A protein surface that mixes exposed aromatic rings with charged and hydrogen-bonding groups poses an awkward problem: a binder has to cover the greasy parts while compensating any polar group that it takes out of water. The target here, a type II toxin-antitoxin system mRNA interferase toxin of the RelE/StbE family, offers such a site, with tryptophans and tyrosines set among serines, histidines and basic residues.

The target sequence is: MFTLKITVTFSVTREKIVGSDEVLNKRIKTTLQKLAVNPSHPSLQSHKVNTQNYGIRWSSWVTGDIRIIWDYDSEQRLVIILLDIGTHSGTRKVYK

The starting design is a 72-residue minibinder: MSEANKPMTEEELEAAIAEMPEEDQEGYRAAVEEEKEDGSEELLRETYDHYKKMNSPYGQIKIRWLLSQMAQ

Modelled complex:
């Protein structure tokens, strides 16, 4: 089971994307639980992408067009760093 | 041997997706589309290595699919 380190950027962006959307908030929570247990969980479809601001990182599917950008911590075993959250396309795009 | 790594057909992929829980099918199809559109051989290989290290039955389907994409 992985420990999730949450960056300021991830936290701020999550609040902006969720707003008052409780369904989306619940979807994000569920996705994070799956990620902590198994980053290769089938519903996450984790894969490497070229991100807008973080170079090549892992991306996991949340719902619709929304993705979480993350990577393994290079110094600590069983630690995942949550780098950002946003859309595959459109105005809050996380991919390059 | 090349015969041990036969490409996965689109029909085989669709059959495998259809057997997944309905809630997982959308995410899988989205990822497949992204891998077709944006997947360089380098990115596909890193994704492949991730699933190869994970001893998951579902990962075997993903591995064969990724091999098919990298072979093109």
């Amino acid at each position: 089971m992985f420990t999730l380190k949450i960056t300021v950027t991830f936290s701020v962006t999550r609040e902006k994307i969720v707003g008052s959307d409780e369904v989306l908030n619940k979807r994000i929570k569920t996705t994070l639980q799956k990620l902590a247990v198994n980053p290769s969980h089938p519903s996450l479809q984790s894969h490497k992408v070229n991100t807008q601001n973080y170079g090549i990182r892992w991306s996991s599917w949340v719902t619709g067009d929304i993705r979480i950008i993350w990577d393994y911590d290079s110094e600590q075993r069983l630690v995942i760093i949550l780098l950002d959250i946003g859309t595959h396309s459109g105005t809050r795009k996380v991919y390059k | 041997m090349s015969e041990a790594n036969k490409p996965m057909t689109e029909e085989e992929l669709e059959a495998a997706i259809a057997e997944m829980p309905e809630e997982d099918q959308e995410g899988y199809r989205a990822a497949v589309e992204e891998e077709k559109e944006d997947g360089s051989e380098e990115l596909l290989r890193e994704t492949y290595d991730h699933y190869k290290k994970m001893n998951s039955p579902y990962g075997q389907i993903k591995i064969r699919w990724l091999l098919s994409q990298m072979a093109q």

Every structure and binding outcome described here comes from computational prediction, and none has been measured.

The binder works mainly through two helices. Helix 2 lies along the target's Gln45 and Trp61 and places Glu34 in a salt bridge with target Arg67. Helix 3 runs from the target's Lys48 toward its Trp58 and Ser40. Each variant is built on and compared with the baseline, the best design so far, beginning with the starting sequence. Residues belong to the binder unless marked as the target's.

Glu35Met, in helix 2, is predicted to impair binding. The glutamate only grazes target His47, yet with methionine the binder can no longer be placed reliably on the target. So faint a contact does not explain the loss, though the missing charge may matter.

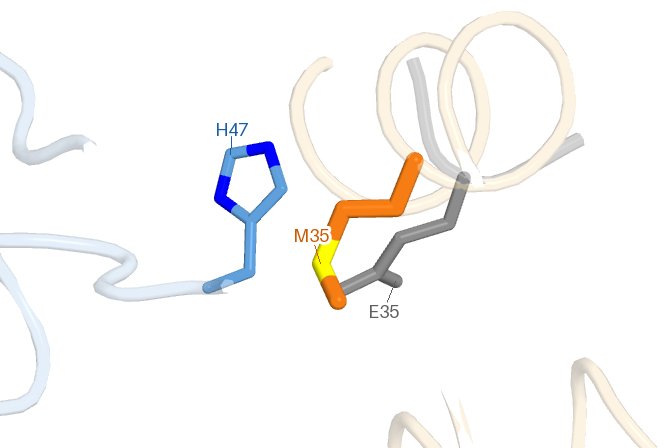
Glu35Met beside target His47, with the old side chain in gray, the new one in orange and target residues in blue. The close-ups each come from a single predicted structure, whose polar contacts are dashed; some don't hold up in repeat predictions, and the text doesn't count them.

Asp38Tyr, a turn further along, is predicted to be neutral. The aspartate brushes target His88, whereas the tyrosine rests against target Tyr95. Pairing the rings brings no evident advantage, so Asp38 stays.

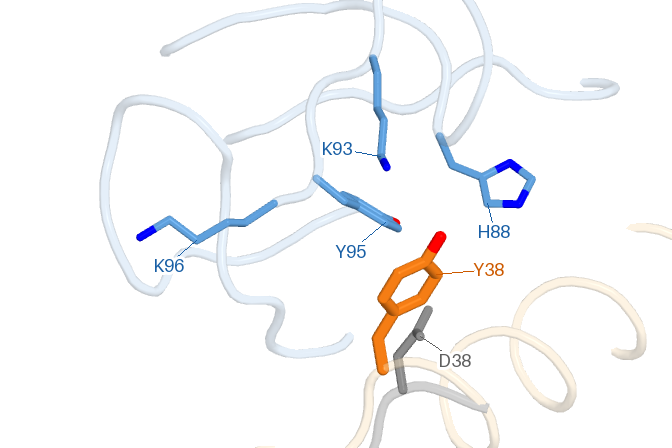
Asp38Tyr with target His88, Lys93, Tyr95 and Lys96.

Tyr28Thr, also in helix 2, is expected to leave affinity about unchanged. A ring lying against target Gln45 gives way to a small hydroxyl side chain that hydrogen-bonds to it. Elsewhere, Ala31 replaces Glu26 against target Trp61, Met20 reaches target Pro42, and Glu34 trades hydrogen bonds with target His47 and Tyr95 for one with target His88. The gains and losses may cancel, and the mutation is not kept.

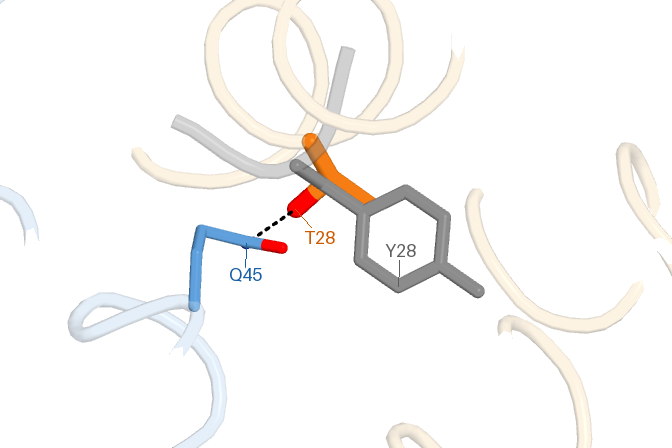
Tyr28Thr beside target Gln45.

His50Arg + Tyr58Phe is a poorer predicted binder. In the baseline, His50 of helix 3 sits against target Trp58 and Tyr72 and hydrogen-bonds to target Ser40 and Tyr72, while Tyr58 of helix 4 touches target Pro42. The variant has no dependable binding geometry. A long, charged arginine may suit that aromatic patch badly, but either mutation could be responsible.

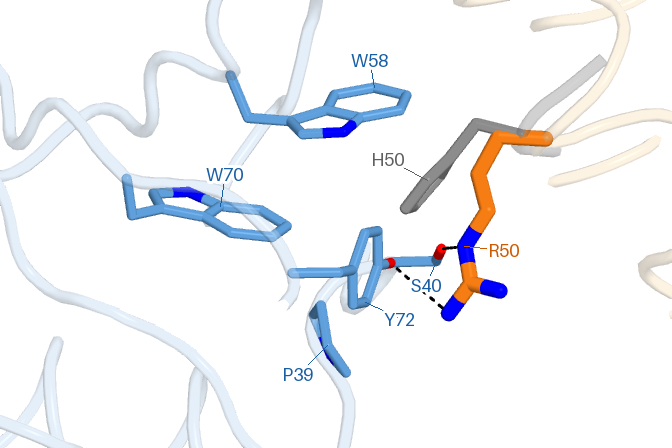
His50Arg among target Pro39, Ser40, Trp58, Trp70 and Tyr72.

His50Gln + Tyr51Phe, a change to neighbours in helix 3, is predicted to be deleterious. Tyr51 lies against target Ser40 and Ser46 and hydrogen-bonds to the latter's backbone. Phenylalanine lacks the hydroxyl for such a bond, and glutamine removes the ring at position 50. The modelled complex becomes uncertain, and the two effects cannot be separated.

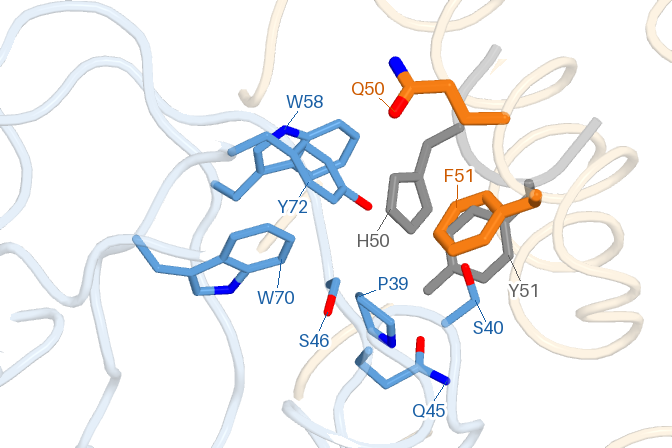
His50Gln + Tyr51Phe laid onto the earlier design's pose, with target residues including Ser40, Ser46, Trp58 and Tyr72.

Tyr51His is predicted to improve binding. Histidine keeps the hydrogen bond to the backbone of target Ser46 and adds one to target Ser40, suggesting that a compact ring with two polar nitrogens fits this serine-bearing loop better. Helix 2 adjusts too: Ala31 and Glu34 meet target Trp61 and Glu35 settles against target His47, while Asp24, Glu26 and Tyr28 give up contacts. This variant becomes the baseline.

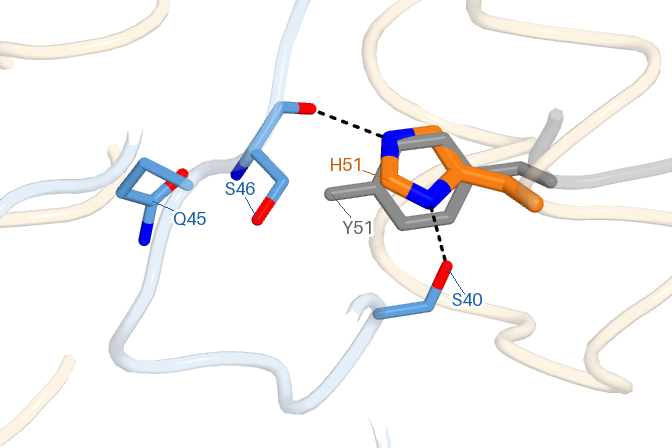
Tyr51His with target Ser40, Gln45 and Ser46.

Adding Gly27Asn in helix 2 is expected to enhance affinity. Glycine, having no side chain, hardly reaches target Gln45 and Trp61. Asparagine lies against the tryptophan, and covering more of that broad ring is the likely benefit. Asn27 joins His51 in the baseline.

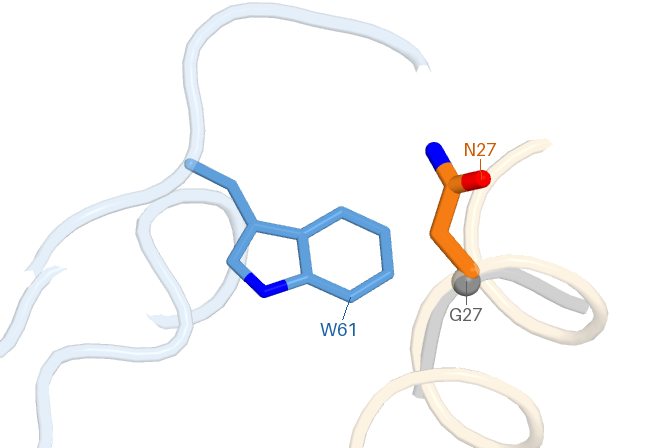
Gly27Asn beside target Trp61.

Glu35Asp + Glu46Lys is predicted to be strongly deleterious. One mutation shortens the side chain resting on target His47. The other reverses the charge of a helix 3 residue that forms a salt bridge with target Lys48. No trustworthy complex emerges, and repulsion between the lysines is a plausible cause, although the shorter acid may contribute.

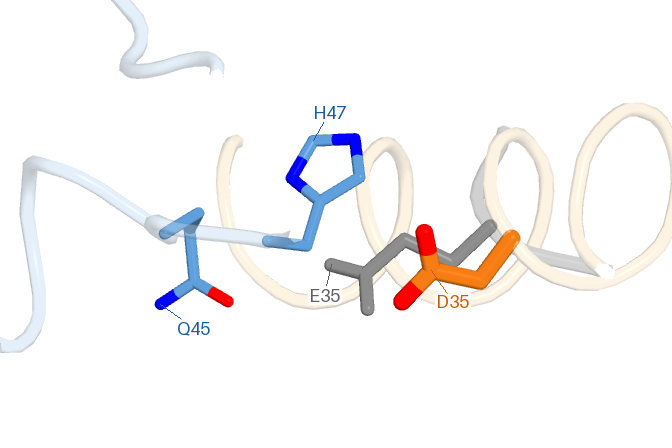
Glu35Asp with target Gln45 and His47.

Glu35Ser alone is expected to reduce affinity sharply. With serine in place of the glutamate that leans on target His47, the binder's position becomes unresolved. This single change shows that position 35 matters in its own right, perhaps because it needs both reach and negative charge: methionine offers only the length, and serine offers neither.

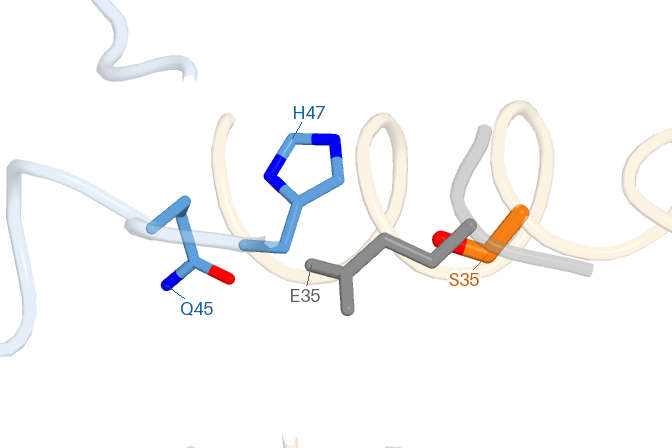
Glu35Ser with target Gln45 and His47.

Tyr28Lys + Glu35Trp gives a much poorer predicted binder. Tyr28 only skims target Gln45 in this baseline, while Glu35 is in firmer contact with target His47. The variant cannot be placed with confidence. A bulky, uncharged ring at position 35 is a reasonable suspect, but the new lysine is not cleared.

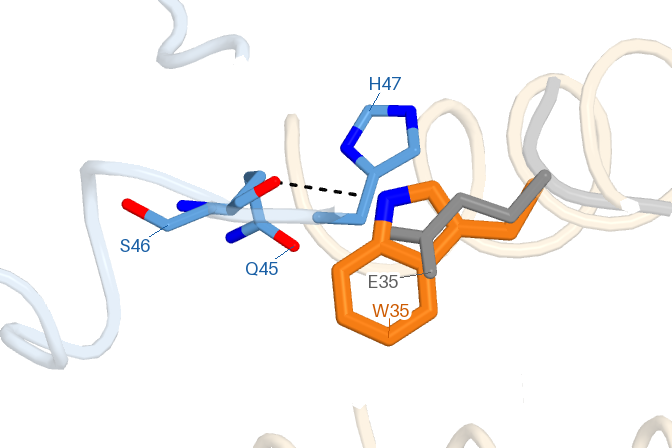
Glu35Trp with target Gln45, Ser46 and His47.

Glu35Lys + Asp38Glu is predicted to impair binding severely. Asp38 now hydrogen-bonds to target His88 and touches target Tyr95, an arrangement that an extra methylene could disturb. Lysine meanwhile brings positive charge to the position facing target His47, in an already basic region. Either could explain why no well-defined complex is found.

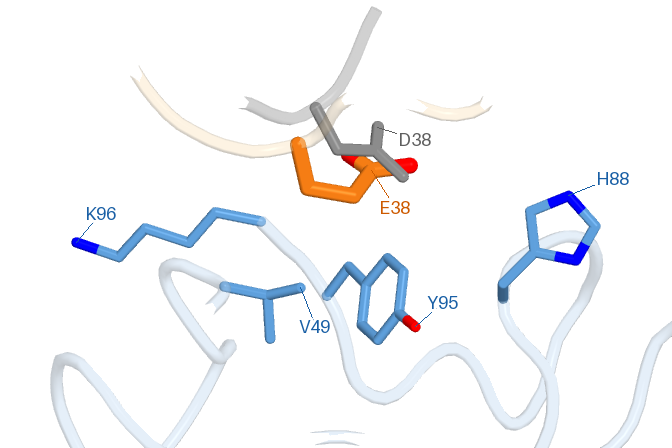
Asp38Glu with target Val49, His88, Tyr95 and Lys96.

Ala31Ser + His50Phe is predicted to be strongly beneficial. In helix 2, serine keeps alanine's contacts with target Gln45 and Trp61 and adds a hydrogen bond to the glutamine. Phenylalanine gives up histidine's hydrogen bonds to target Ser40 and Tyr72 and nestles against target Pro39, Ser40, Ser46 and Trp58. A few other contacts go, including the hydrogen bond from His51 to target Ser40. A nonpolar ring may suit the proline and tryptophan better, but the new serine could equally account for the gain. Both mutations enter the baseline.

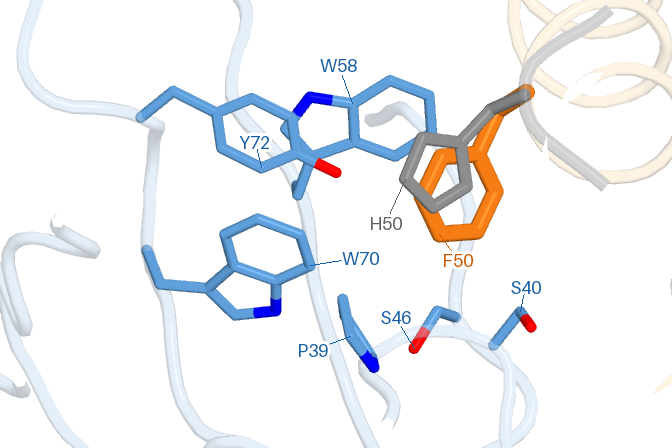
His50Phe among target Pro39, Ser40, Ser46, Trp58, Trp70 and Tyr72.

On this baseline, Tyr28Thr is expected to reduce affinity greatly. Threonine again hydrogen-bonds to target Gln45, which the tyrosine scarcely reaches, and Asp24 gains a contact with target Ser43. These contacts do not explain the decline. The same mutation is neutral in the starting design, so a result need not transfer between backgrounds.

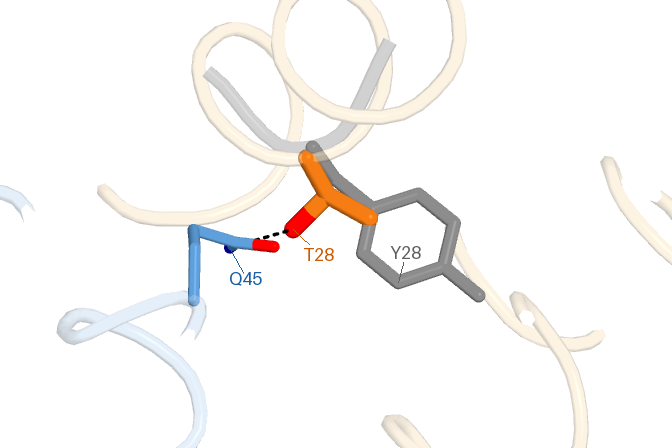
Tyr28Thr beside target Gln45.

His51Tyr, which restores the starting residue, yields a far poorer predicted binder. Tyrosine still touches target Ser40 and bonds to the backbone of target Ser46. However, Met54 leaves target Pro39, Ser56 loses a hydrogen bond to the backbone of target Ser40, and Leu43 parts from target Lys48 as Glu46 moves against it. The larger ring may be unsettling its neighbours.

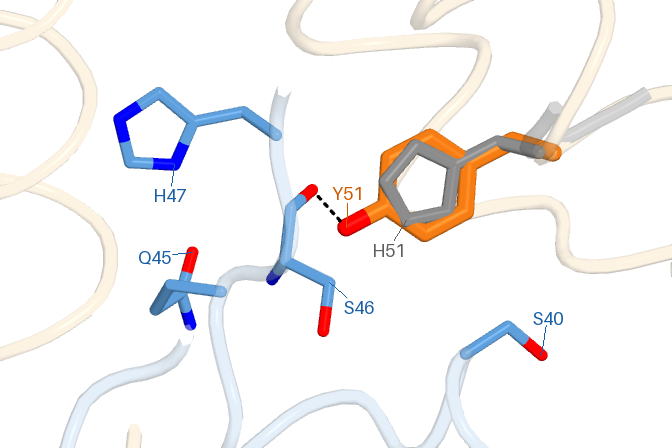
His51Tyr with target Ser40, Gln45, Ser46 and His47.

Phe50Lys is predicted to be highly deleterious. A flexible, charged chain replaces the ring seated against target Pro39 and Trp58, and the binder loses any reliable placement. The cost of taking a charge out of water is a likely reason, and would also fit the earlier variant with arginine here.

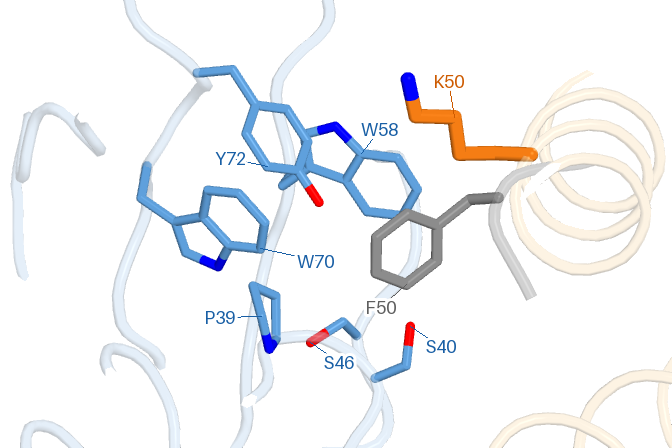
Phe50Lys among target Pro39, Ser40, Ser46, Trp58, Trp70 and Tyr72.

Together, Tyr28Thr + Asp38Tyr are predicted to impair binding. Thr28 hydrogen-bonds to target Gln45, while Tyr38 keeps the contact with target Tyr95 and bonds to the backbone of target His88. Glu34 also gains a hydrogen bond to target His47, so the contacts offer no clear cause. The setback is milder than with Tyr28Thr alone, which suggests that Tyr38 is not the main problem.

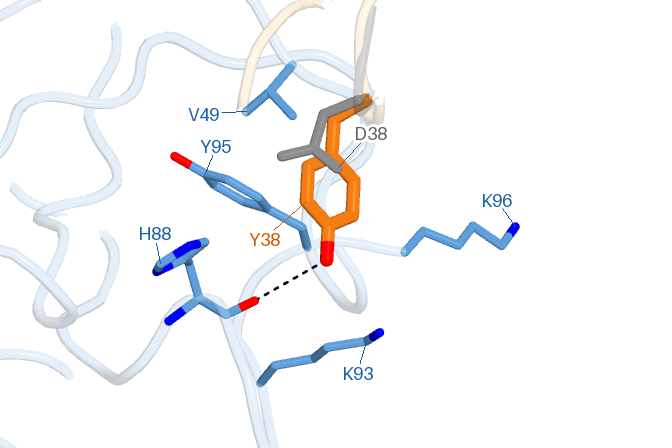
Asp38Tyr with target Val49, His88, Lys93, Tyr95 and Lys96.

For Phe50Leu, the predicted effect is neutral. Of phenylalanine's partners, leucine retains only target Trp58. Nearby contacts shuffle, with His51 regaining its hydrogen bond to target Ser40 and Asp38 losing its own to target His88. Nonpolar contact with the tryptophan appears to matter more than aromaticity. Phe50 is retained.

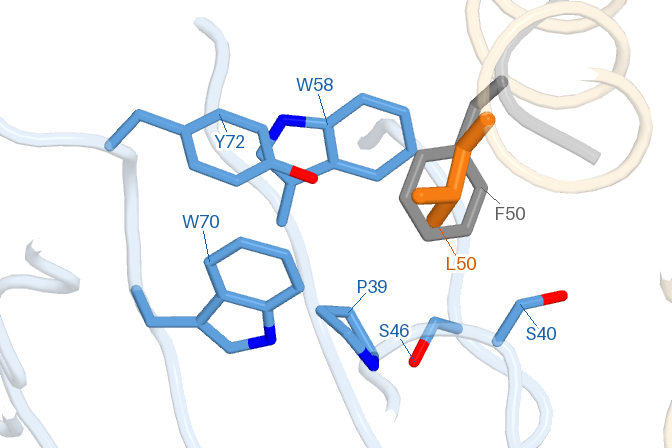
Phe50Leu among target Pro39, Ser40, Ser46, Trp58, Trp70 and Tyr72.

His51Tyr + Asn55Gly is expected to reduce affinity by a wide margin. Tyrosine keeps histidine's contact with target Ser40 and its hydrogen bond to the backbone of target Ser46, and also rests against that serine. Position 55, in a loop, makes no lasting contact with the target as either asparagine or glycine. Tyr28 settles against target Gln45, while Met54 again leaves target Pro39. The result resembles that of His51Tyr alone, suggesting that a more flexible loop does not make up for the larger ring. Neither mutation is kept.

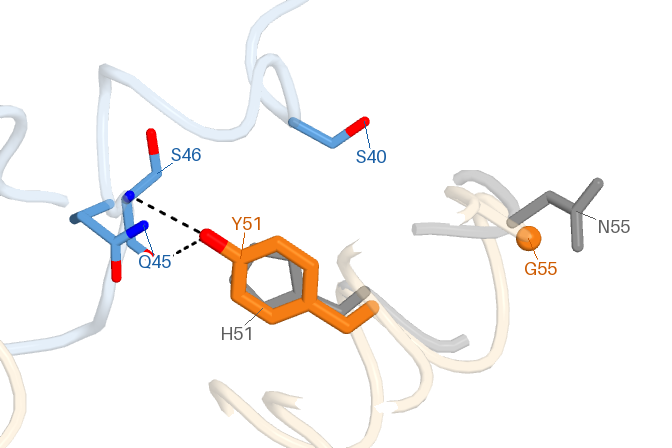
His51Tyr + Asn55Gly with target Ser40, Gln45 and Ser46.

The best design overall carries Gly27Asn + Ala31Ser + His50Phe + Tyr51His. It is a far better predicted binder than the start, and its interface is modelled with confidence.

Its sequence is: MSEANKPMTEEELEAAIAEMPEEDQENYRASVEEEKEDGSEELLRETYDFHKKMNSPYGQIKIRWLLSQMAQ

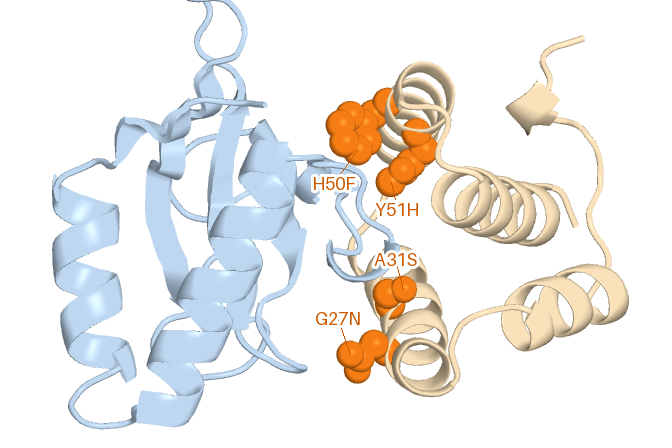
The final complex, with the target in pale blue, the binder in pale orange and the side chains that differ from the start as orange spheres.

On helix 3, the predictions favor a nonpolar side chain at position 50, phenylalanine or leucine, against target Trp58, and histidine over tyrosine at position 51, beside target Ser40 and Ser46. Leu43, Glu46 and Thr47 gather around target Lys48, supplying nonpolar contact, a salt bridge and a hydrogen bond to its backbone, though none is tested alone.

On helix 2, they favor asparagine at position 27 against target Trp61 and, at least alongside Phe50, serine at position 31 bonded to target Gln45. Acidic residues complete this face: Glu34 pairs with target Arg67, Glu35 rests on target His47, and Asp38, at a seemingly more tolerant position, bonds to target His88.

The predictions argue against replacing Glu35, putting positive charge at position 50 and, less certainly, reversing the charge of Glu46. They also disfavor trading Tyr28 for threonine once the other mutations are in place, even though that adds a hydrogen bond. The preferred binder covers the target's tryptophans, meets its loop residues with compact polar side chains, and keeps acids facing its basic groups.